# Nanobody variants against a glycerophosphodiester phosphodiesterase

Target, a gammaproteobacterial glycerophosphodiester phosphodiesterase: MKTYLKYDGLEVLAHRGGAEEAAENTLESFEYSISLGCKFIETDVQVSSDGIPYIFHDDDLKRICGISKKFDSLSSQDIDKISIFDGHKIPRLNDVLEVFPDTKFQIDFKTDEVVQPALDVISRSKASERVCIASFNSKRLQGVRESHPNLCISMGPNEVYKTLAASFNLYKKNISGDCLQIPMSYYGIRVVTQRFVNFLKSKGLKVMVWTINDVKTFKFLIDLNVDGIITDKPKLLFETLKKSKDTF

Starting nanobody, numbered sequentially: QVQLQESGGGLVAAGGSLRLSCAASGNISGIFFRGWYRQAPGKERELVASILRRGNTNYADSVKGRFTISRDNAKNTVYLAMASLKPEDTAVYYCAAADINGVTSILTGNGGNAYWGQGTQVTVSS

Modelled complex:
Amino acid sequence: MKTYLKYDGLEVLAHRGGAEEAAENTLESFEYSISLGCKFIETDVQVSSDGIPYIFHDDDLKRICGISKKFDSLSSQDIDKISIFDGHKIPRLNDVLEVFPDTKFQIDFKTDEVVQPALDVISRSKASERVCIASFNSKRLQGVRESHPNLCISMGPNEVYKTLAASFNLYKKNISGDCLQIPMSYYGIRVVTQRFVNFLKSKGLKVMVWTINDVKTFKFLIDLNVDGIITDKPKLLFETLKKSKDTF
Amino acid sequence: QVQLQESGGGLVAAGGSLRLSCAASGNISGIFFRGWYRQAPGKERELVASILRRGNTNYADSVKGRFTISRDNAKNTVYLAMASLKPEDTAVYYCAAADINGVTSILTGNGGNAYWGQGTQVTVSS
């Protein structure tokens, strides 16, 4: 089991640093979530035109910055001048890994172009044991598994589908990936069930569920004994966990 | 403008203790990061300990369990308590501060919204 996954119980993962409770994907939101007790932050990386990886979700700057340009069309010098969320900057991946050296990060690689620059920063910051690489592109993840077999790398959509089929004895081949990071449902079909969670546990596979922001679903997932909940509302989830312990 | 003043450096025997202080003056209301760096002869400057605005602390592996960073917000002062000192802890120790927009600058050693003290020598004799 990869070091990133060596923990017991359910962990709270702050989606983009807890985006409904603090400014999305900022040093402020990461500090906020960590101060609540989060050991894990979920975040995203994009790359500048000059090859610097930044903490940023969207392919363009419209939603966050009001700028109708692609992220990768700007140099690091230009990006560093941008103010977001009334006085914050877009963080560099290197800065996040250095400022929060004991925090574990799930990092979504948003493009093929960010892969090598982000991996270089992870290596240079000696962060390889506290990051988990995610992507919606299974081919991208397979490339990273081949070049960096010791990194924690989650399953892409193809591997999740094969794992679901395996849980019904409909797939028998070996499946790549260190853990699952999945939604409640795919195409209206519930995939996070007690049967599937029990199957994953029998295979030694951890599962984190994203993106959950309501108390009813928090309680459901806590009762299923999932290994993590990825939420925009880490404070609400910690409060829910505390009440669950007190009720028992 | 933020000014940082270190104190507390000196000569100490191996196994001994020392406490560094870093008083901050000026417009400190926006400071996000306070920390201690050290630079031994012939080596690169390294982060030793840091404390963030909300109180989260971090330490280099080489000093965990021996060094403690703390602060007194009323005096605008950050401390580094050093115990069980070893000869390899010998270095010039620098205090540093940055607002949230100066984090890249403090990590690269540049100016701007990042501030550095002049440094204080710590020498640990065997």

All structures and binding outcomes here were computed, not measured.

Variant 1. Nanobody Asn56 to Val (CDR2) was combined with Thr108 to Arg (CDR3). Asn56 had grazed target Glu31, Ile34 and Ser35, while Thr108 had no steady partner. The pair was predicted to be advantageous and became the current lead. Val56 packed against those same helix residues, plausibly suiting the nonpolar Ile34, whereas Arg108 lay near the like-charged target Arg92. Neither substitution was tested alone.

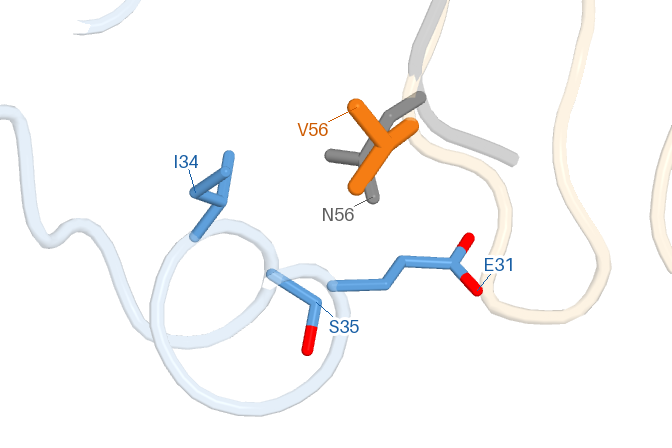
Asn56 to Val beside target Glu31, Ile34 and Ser35, with the old side chain gray, the new one orange and target residues blue. Only one of the repeated predictions is pictured each time, with dashes for its possible hydrogen bonds; the discussion ignores those that don't recur across predictions.

Variant 2. Leu52 to Glu (CDR2) replaced a side chain packed on target Glu31 and Phe100, and Arg108 to Ile removed the charge near target Arg92. The predicted effect was severely damaging. No reliable binding mode emerged, perhaps because Glu52 brought an acid next to Glu31.

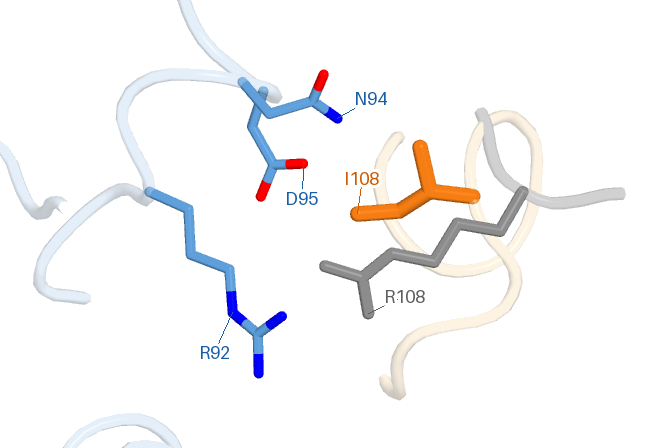
Arg108 to Ile near target Arg92, Asn94 and Asp95.

Variant 3. Arg54 to Ile (CDR2), Val56 to Asn and Val103 to Met (CDR3) came together. Arg54 had paired with target Glu28 and lain along Glu31, Tyr32 and Ser35, Val56 had covered the same helix, and Val103 had touched target Val99. The set was predicted to be highly damaging. The nanobody could not be placed confidently, leaving the cause unresolved.

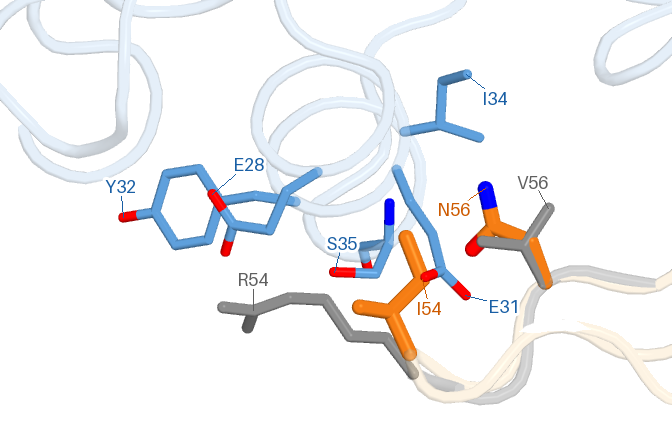
Arg54 to Ile and Val56 to Asn, overlaid on the earlier pose, with target Glu28, Glu31, Tyr32, Ile34 and Ser35.

Variant 4. Phe32 to His (CDR1) and Thr104 to Asp (CDR3) altered residues resting on target Glu31 and Asp95, respectively. Modelling found this severely damaging and gave no dependable pose. Repulsion between Asp104 and Asp95 may have contributed, as may the more polar ring at 32.

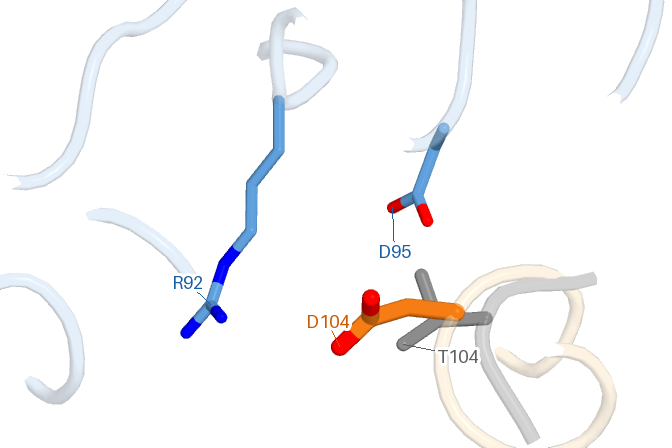
Thr104 to Asp near target Arg92 and Asp95.

Variant 5. Leu52 to Ser was joined by Asp99 to Thr and Ile100 to Leu in CDR3. Leu52 had packed on target Glu31 and Phe100, Ile100 on Leu27 and Glu28, and Asp99 on nothing consistently. The combination was predicted to be very damaging. Ser52 hydrogen-bonded to Glu31 but no longer reached Phe100, Leu100 made only glancing contact, and Thr99 found no partner. Lost nonpolar packing at 52 was a plausible cause.

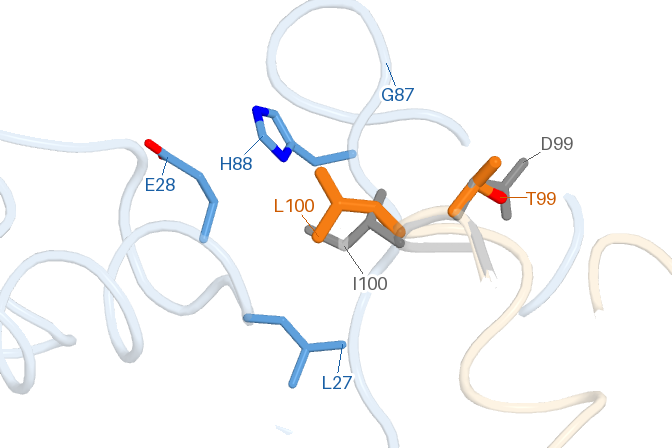
Ile100 to Leu and Asp99 to Thr near target Leu27, Glu28, Gly87 and His88.

Variant 6. The substitutions were Val56 to Gln, Ile100 to Val and Asn101 to Thr (CDR3). Val56 and Ile100 had packed along target residues 27 to 35, while Asn101 had bonded to the target Gly87 backbone and touched Lys89. A strongly damaging effect was predicted. Gln56 retained only Ile34, Val100 left Leu27 and Glu28, and Thr101 lost the hydrogen bond, so the harm may have been cumulative.

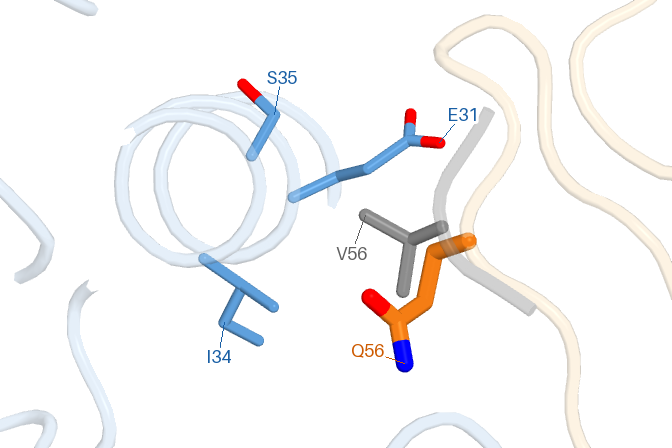
Val56 to Gln beside target Glu31, Ile34 and Ser35.

Variant 7. Val56 to Arg and Asn101 to Asp put charges at the residues touching target Glu31, Ile34 and Ser35, and Gly87 and Lys89, respectively. This was computed to be severely damaging, with no credible pose. Arginine may have fitted poorly against the helix, and aspartate cannot donate asparagine's side-chain hydrogen bond.

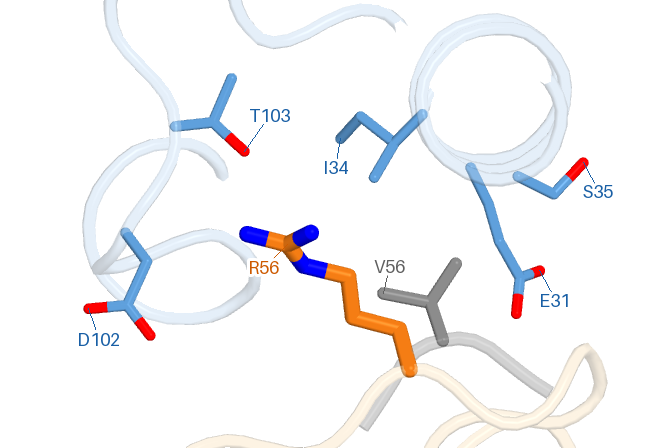
Val56 to Arg with target Glu31, Ile34, Ser35, Asp102 and Thr103.

Variant 8. Arg54 to Leu accompanied Val103 to Pro and Leu107 to Val (CDR3). Arg54 had formed a salt bridge with target Glu28, Val103 had touched Val99, and Leu107 had packed on Asp95 and Glu98. The set was predicted to be tolerated, with no clear change, and was not carried forward. Leu54 kept the backbone bond to target Glu31 and the packing on Glu31 and Tyr32, suggesting the salt bridge was dispensable. Pro103 made little contact, and Val107 retained Glu98.

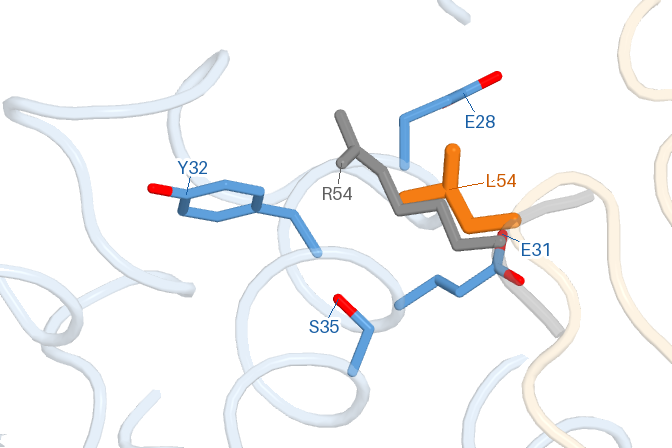
Arg54 to Leu beside target Glu28, Glu31, Tyr32 and Ser35.

Variant 9. Phe32 to Arg replaced the ring on target Glu31, and Arg108 to Tyr replaced the charge near target Arg92. Together they were predicted to be highly damaging. No trustworthy complex was obtained, so acidic neighbors evidently did not guarantee that arginine would suit position 32.

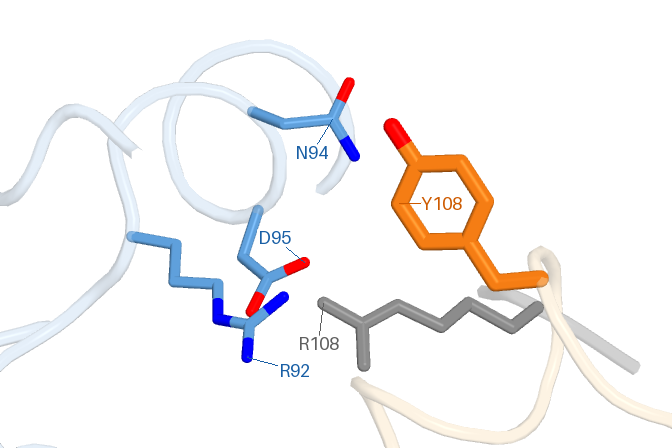
Arg108 to Tyr, overlaid on the earlier pose, near target Arg92, Asn94 and Asp95.

Variant 10. Ile100 to Leu was paired with Gly112 to Ala (CDR3). Ile100 had touched target Leu27 and Glu28, and Gly112 had no stable contact. The prediction was advantageous, and both entered the current lead. Leu100 packed on target Leu27 and His88, and nanobody Leu107 gained target Val99. Ala112 stayed off the target but may have stiffened the loop. In hindsight, Leu100 was probably not the main problem in variant 5.

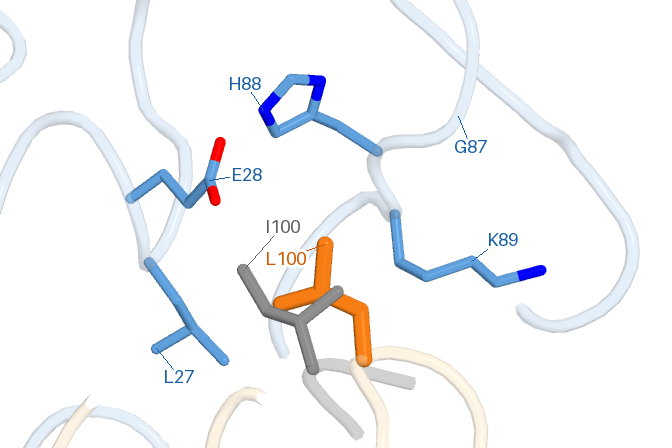
Ile100 to Leu among target Leu27, Glu28, Gly87, His88 and Lys89.

Variant 11. Phe32 to Trp and Leu52 to Phe enlarged residues that, in the current lead, touched target Leu27 and Glu28, and Glu31, Val99 and Phe100, respectively. The enlargement was predicted to be severely damaging. Trp32 touched Leu27 and Glu31, Phe52 lost Phe100, and nanobody Gly55 lost its backbone bond to Glu31. The added bulk may have disturbed a close fit.

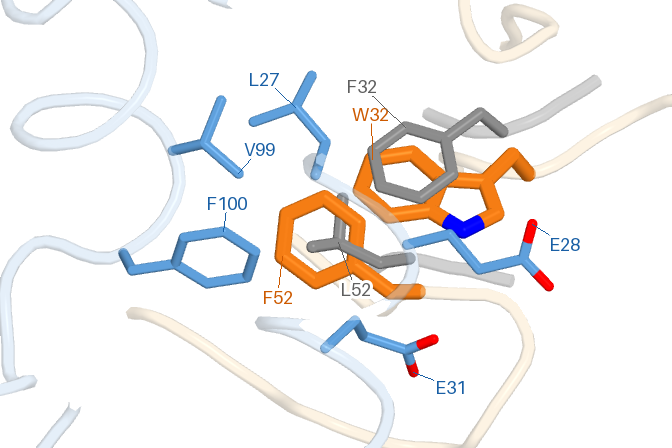
Phe32 to Trp and Leu52 to Phe with target Leu27, Glu28, Glu31, Val99 and Phe100.

Variant 12. Val56 to Asn was tried with Asn58 to Lys (CDR2). Val56 had packed on the helix and made a backbone bond with target Glu31, while Asn58 had bonded to the target Val99 backbone and touched Pro101. The modelled effect was damaging. The nanobody shifted, bringing Asn56 to target Pro101 and Asp102, and Lys58 only brushed Glu98. The original residues probably helped hold CDR2 in register.

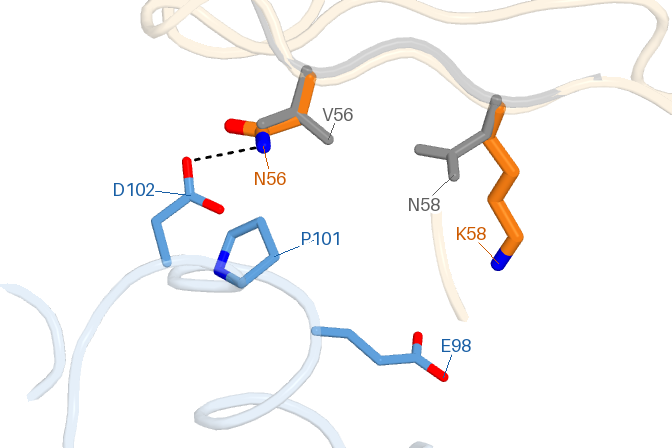
Val56 to Asn and Asn58 to Lys near target Glu98, Pro101 and Asp102, with the old binder overlaid on the new pose.

Variant 13. Leu52 to Tyr and Arg108 to Phe introduced rings where Leu52 had touched target Glu31, Val99 and Phe100 and Arg108 now paired with Asp95. They were predicted to be very damaging. Tyr52 lost Phe100, as Phe52 had. Phe108 packed on target Asn94, Asp95 and Glu98, which may have been a poor exchange for a salt bridge.

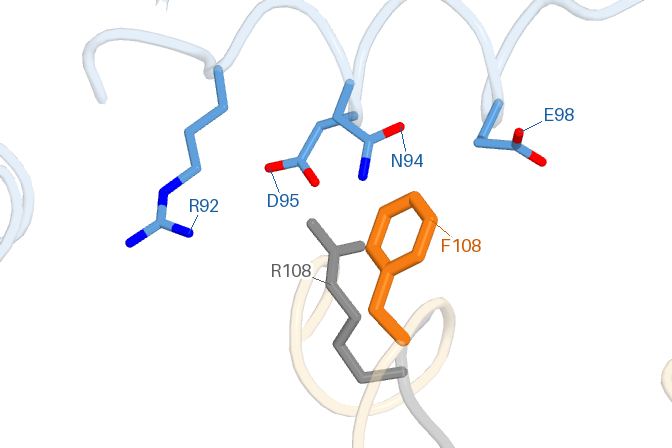
Arg108 to Phe with target Arg92, Asn94, Asp95 and Glu98.

Variant 14. Phe32 to Val and Val56 to Pro changed the contacts with target Leu27 and Glu28, and Glu31, Ile34 and Ser35, respectively. The computed outcome was severely damaging. The pose moved, leaving Val32 without a partner and Pro56 on target Pro101. Proline lacks a backbone NH, which may have disrupted the bonding of CDR2 to Glu31.

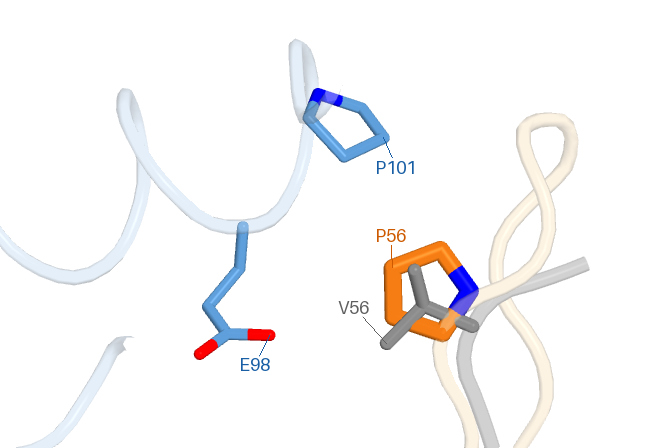
Val56 to Pro near target Glu98 and Pro101, with the old binder overlaid on the new pose.

Variant 15. Phe32 to Leu came with Arg54 to Leu. The ring had lain on target Leu27 and Glu28, and Arg54 on Glu31 and Tyr32. This pair was predicted to be strongly damaging. Leu54 preserved its predecessor's contacts, but Leu32 held none steadily, and nanobody Lys64 lost its salt bridge to target Asp102. Since Leu54 was tolerated in variant 8, the missing ring was the likelier cause.

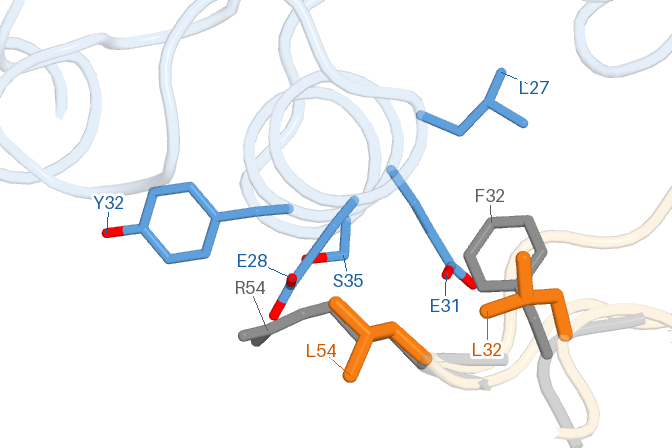
Arg54 to Leu and Phe32 to Leu with target Leu27, Glu28, Glu31, Tyr32 and Ser35.

Variant 16. Val56 to Asn again replaced the valine on target Glu31, Ile34 and Ser35, and Thr104 to Arg replaced a hydrogen-bond partner of target Asp95. The result was predicted to be damaging. Arg104 formed salt bridges with target Asp80 and Asp95, but Asn56 barely met the helix, and nanobody Gly55 and Asn58 lost their hydrogen bonds. A loosened CDR2 probably outweighed the new pairing.

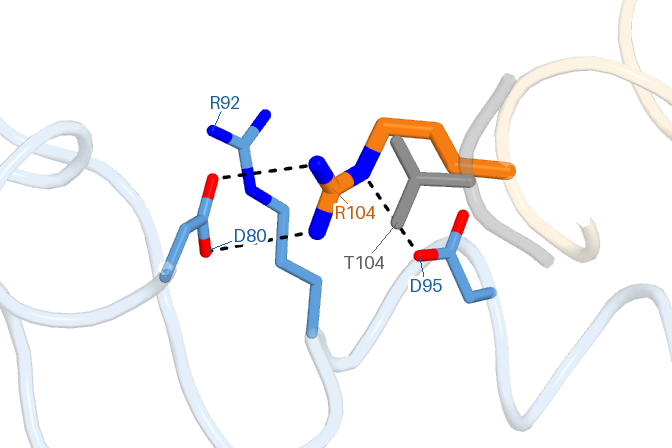
Thr104 to Arg with target Asp80, Arg92 and Asp95.

Variant 17. Thr104 to Arg, Ile106 to Phe and Leu107 to Tyr all fell in CDR3. Thr104 had bonded to target Asp95, Ile106 had no lasting contact, and Leu107 had touched Asp95, Glu98 and Val99. The set was predicted to be advantageous and became the current lead. Arg104 again bridged target Asp80 and Asp95 despite neighboring Arg92, this time with Val56 intact. Tyr107 packed on Glu98 and Val99, nanobody Phe33 gained Val99, and Phe106 stayed clear. Charge complementarity likely helped, though no substitution was isolated.

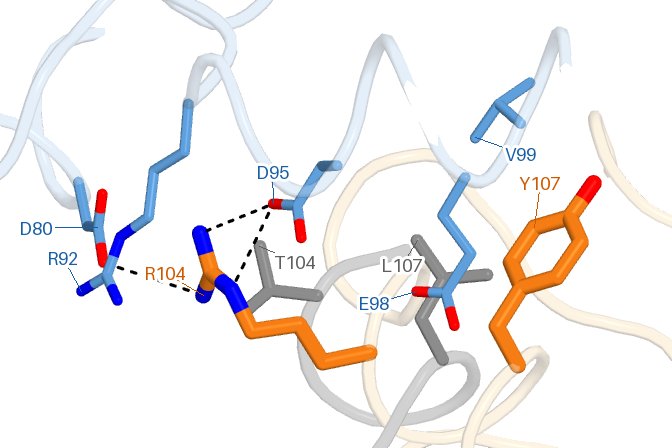
Thr104 to Arg and Leu107 to Tyr with target Asp80, Arg92, Asp95, Glu98 and Val99.

Variant 17 was the best design, with a confidently modelled interface and far better predicted binding than the start. It carried Val56, Leu100, Arg104, Phe106, Tyr107, Arg108 and Ala112.

Final nanobody: QVQLQESGGGLVAAGGSLRLSCAASGNISGIFFRGWYRQAPGKERELVASILRRGVTNYADSVKGRFTISRDNAKNTVYLAMASLKPEDTAVYYCAAADLNGVRSFYRGNGANAYWGQGTQVTVSS

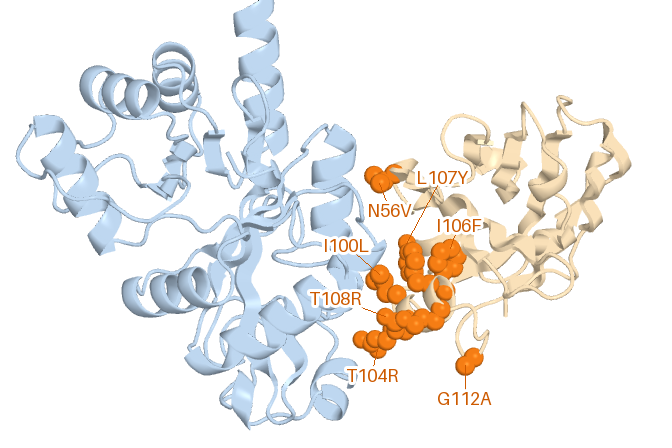
The final complex, with the target pale blue, the nanobody pale orange and side chains differing from the start as orange spheres.

The predictions favored a close, largely nonpolar fit along the target helix from Leu27 to Ser35. Nanobody residues 53 to 56 made backbone hydrogen bonds with target Glu31, flanked by phenylalanine at 32, leucine at 52 reaching target Phe100, compact valine at 56 and leucine at 100 on target Leu27. Nanobody Asn58, Asn101 and Lys64 added polar contacts with target Val99, Lys89 and Asp102, respectively. The acidic patch of target Asp80, Asp95 and Glu98 appeared to suit arginines at 104 and 108, with tyrosine at 107 covering Glu98 and Val99.

Although substitutions were always tested in groups, the predictions argued against replacing nanobody Phe32 or Leu52, against polar, charged or proline residues at 56, and against acids facing the target's acidic patches. Position 54 appeared more forgiving, accepting leucine when its backbone bond and packing survived.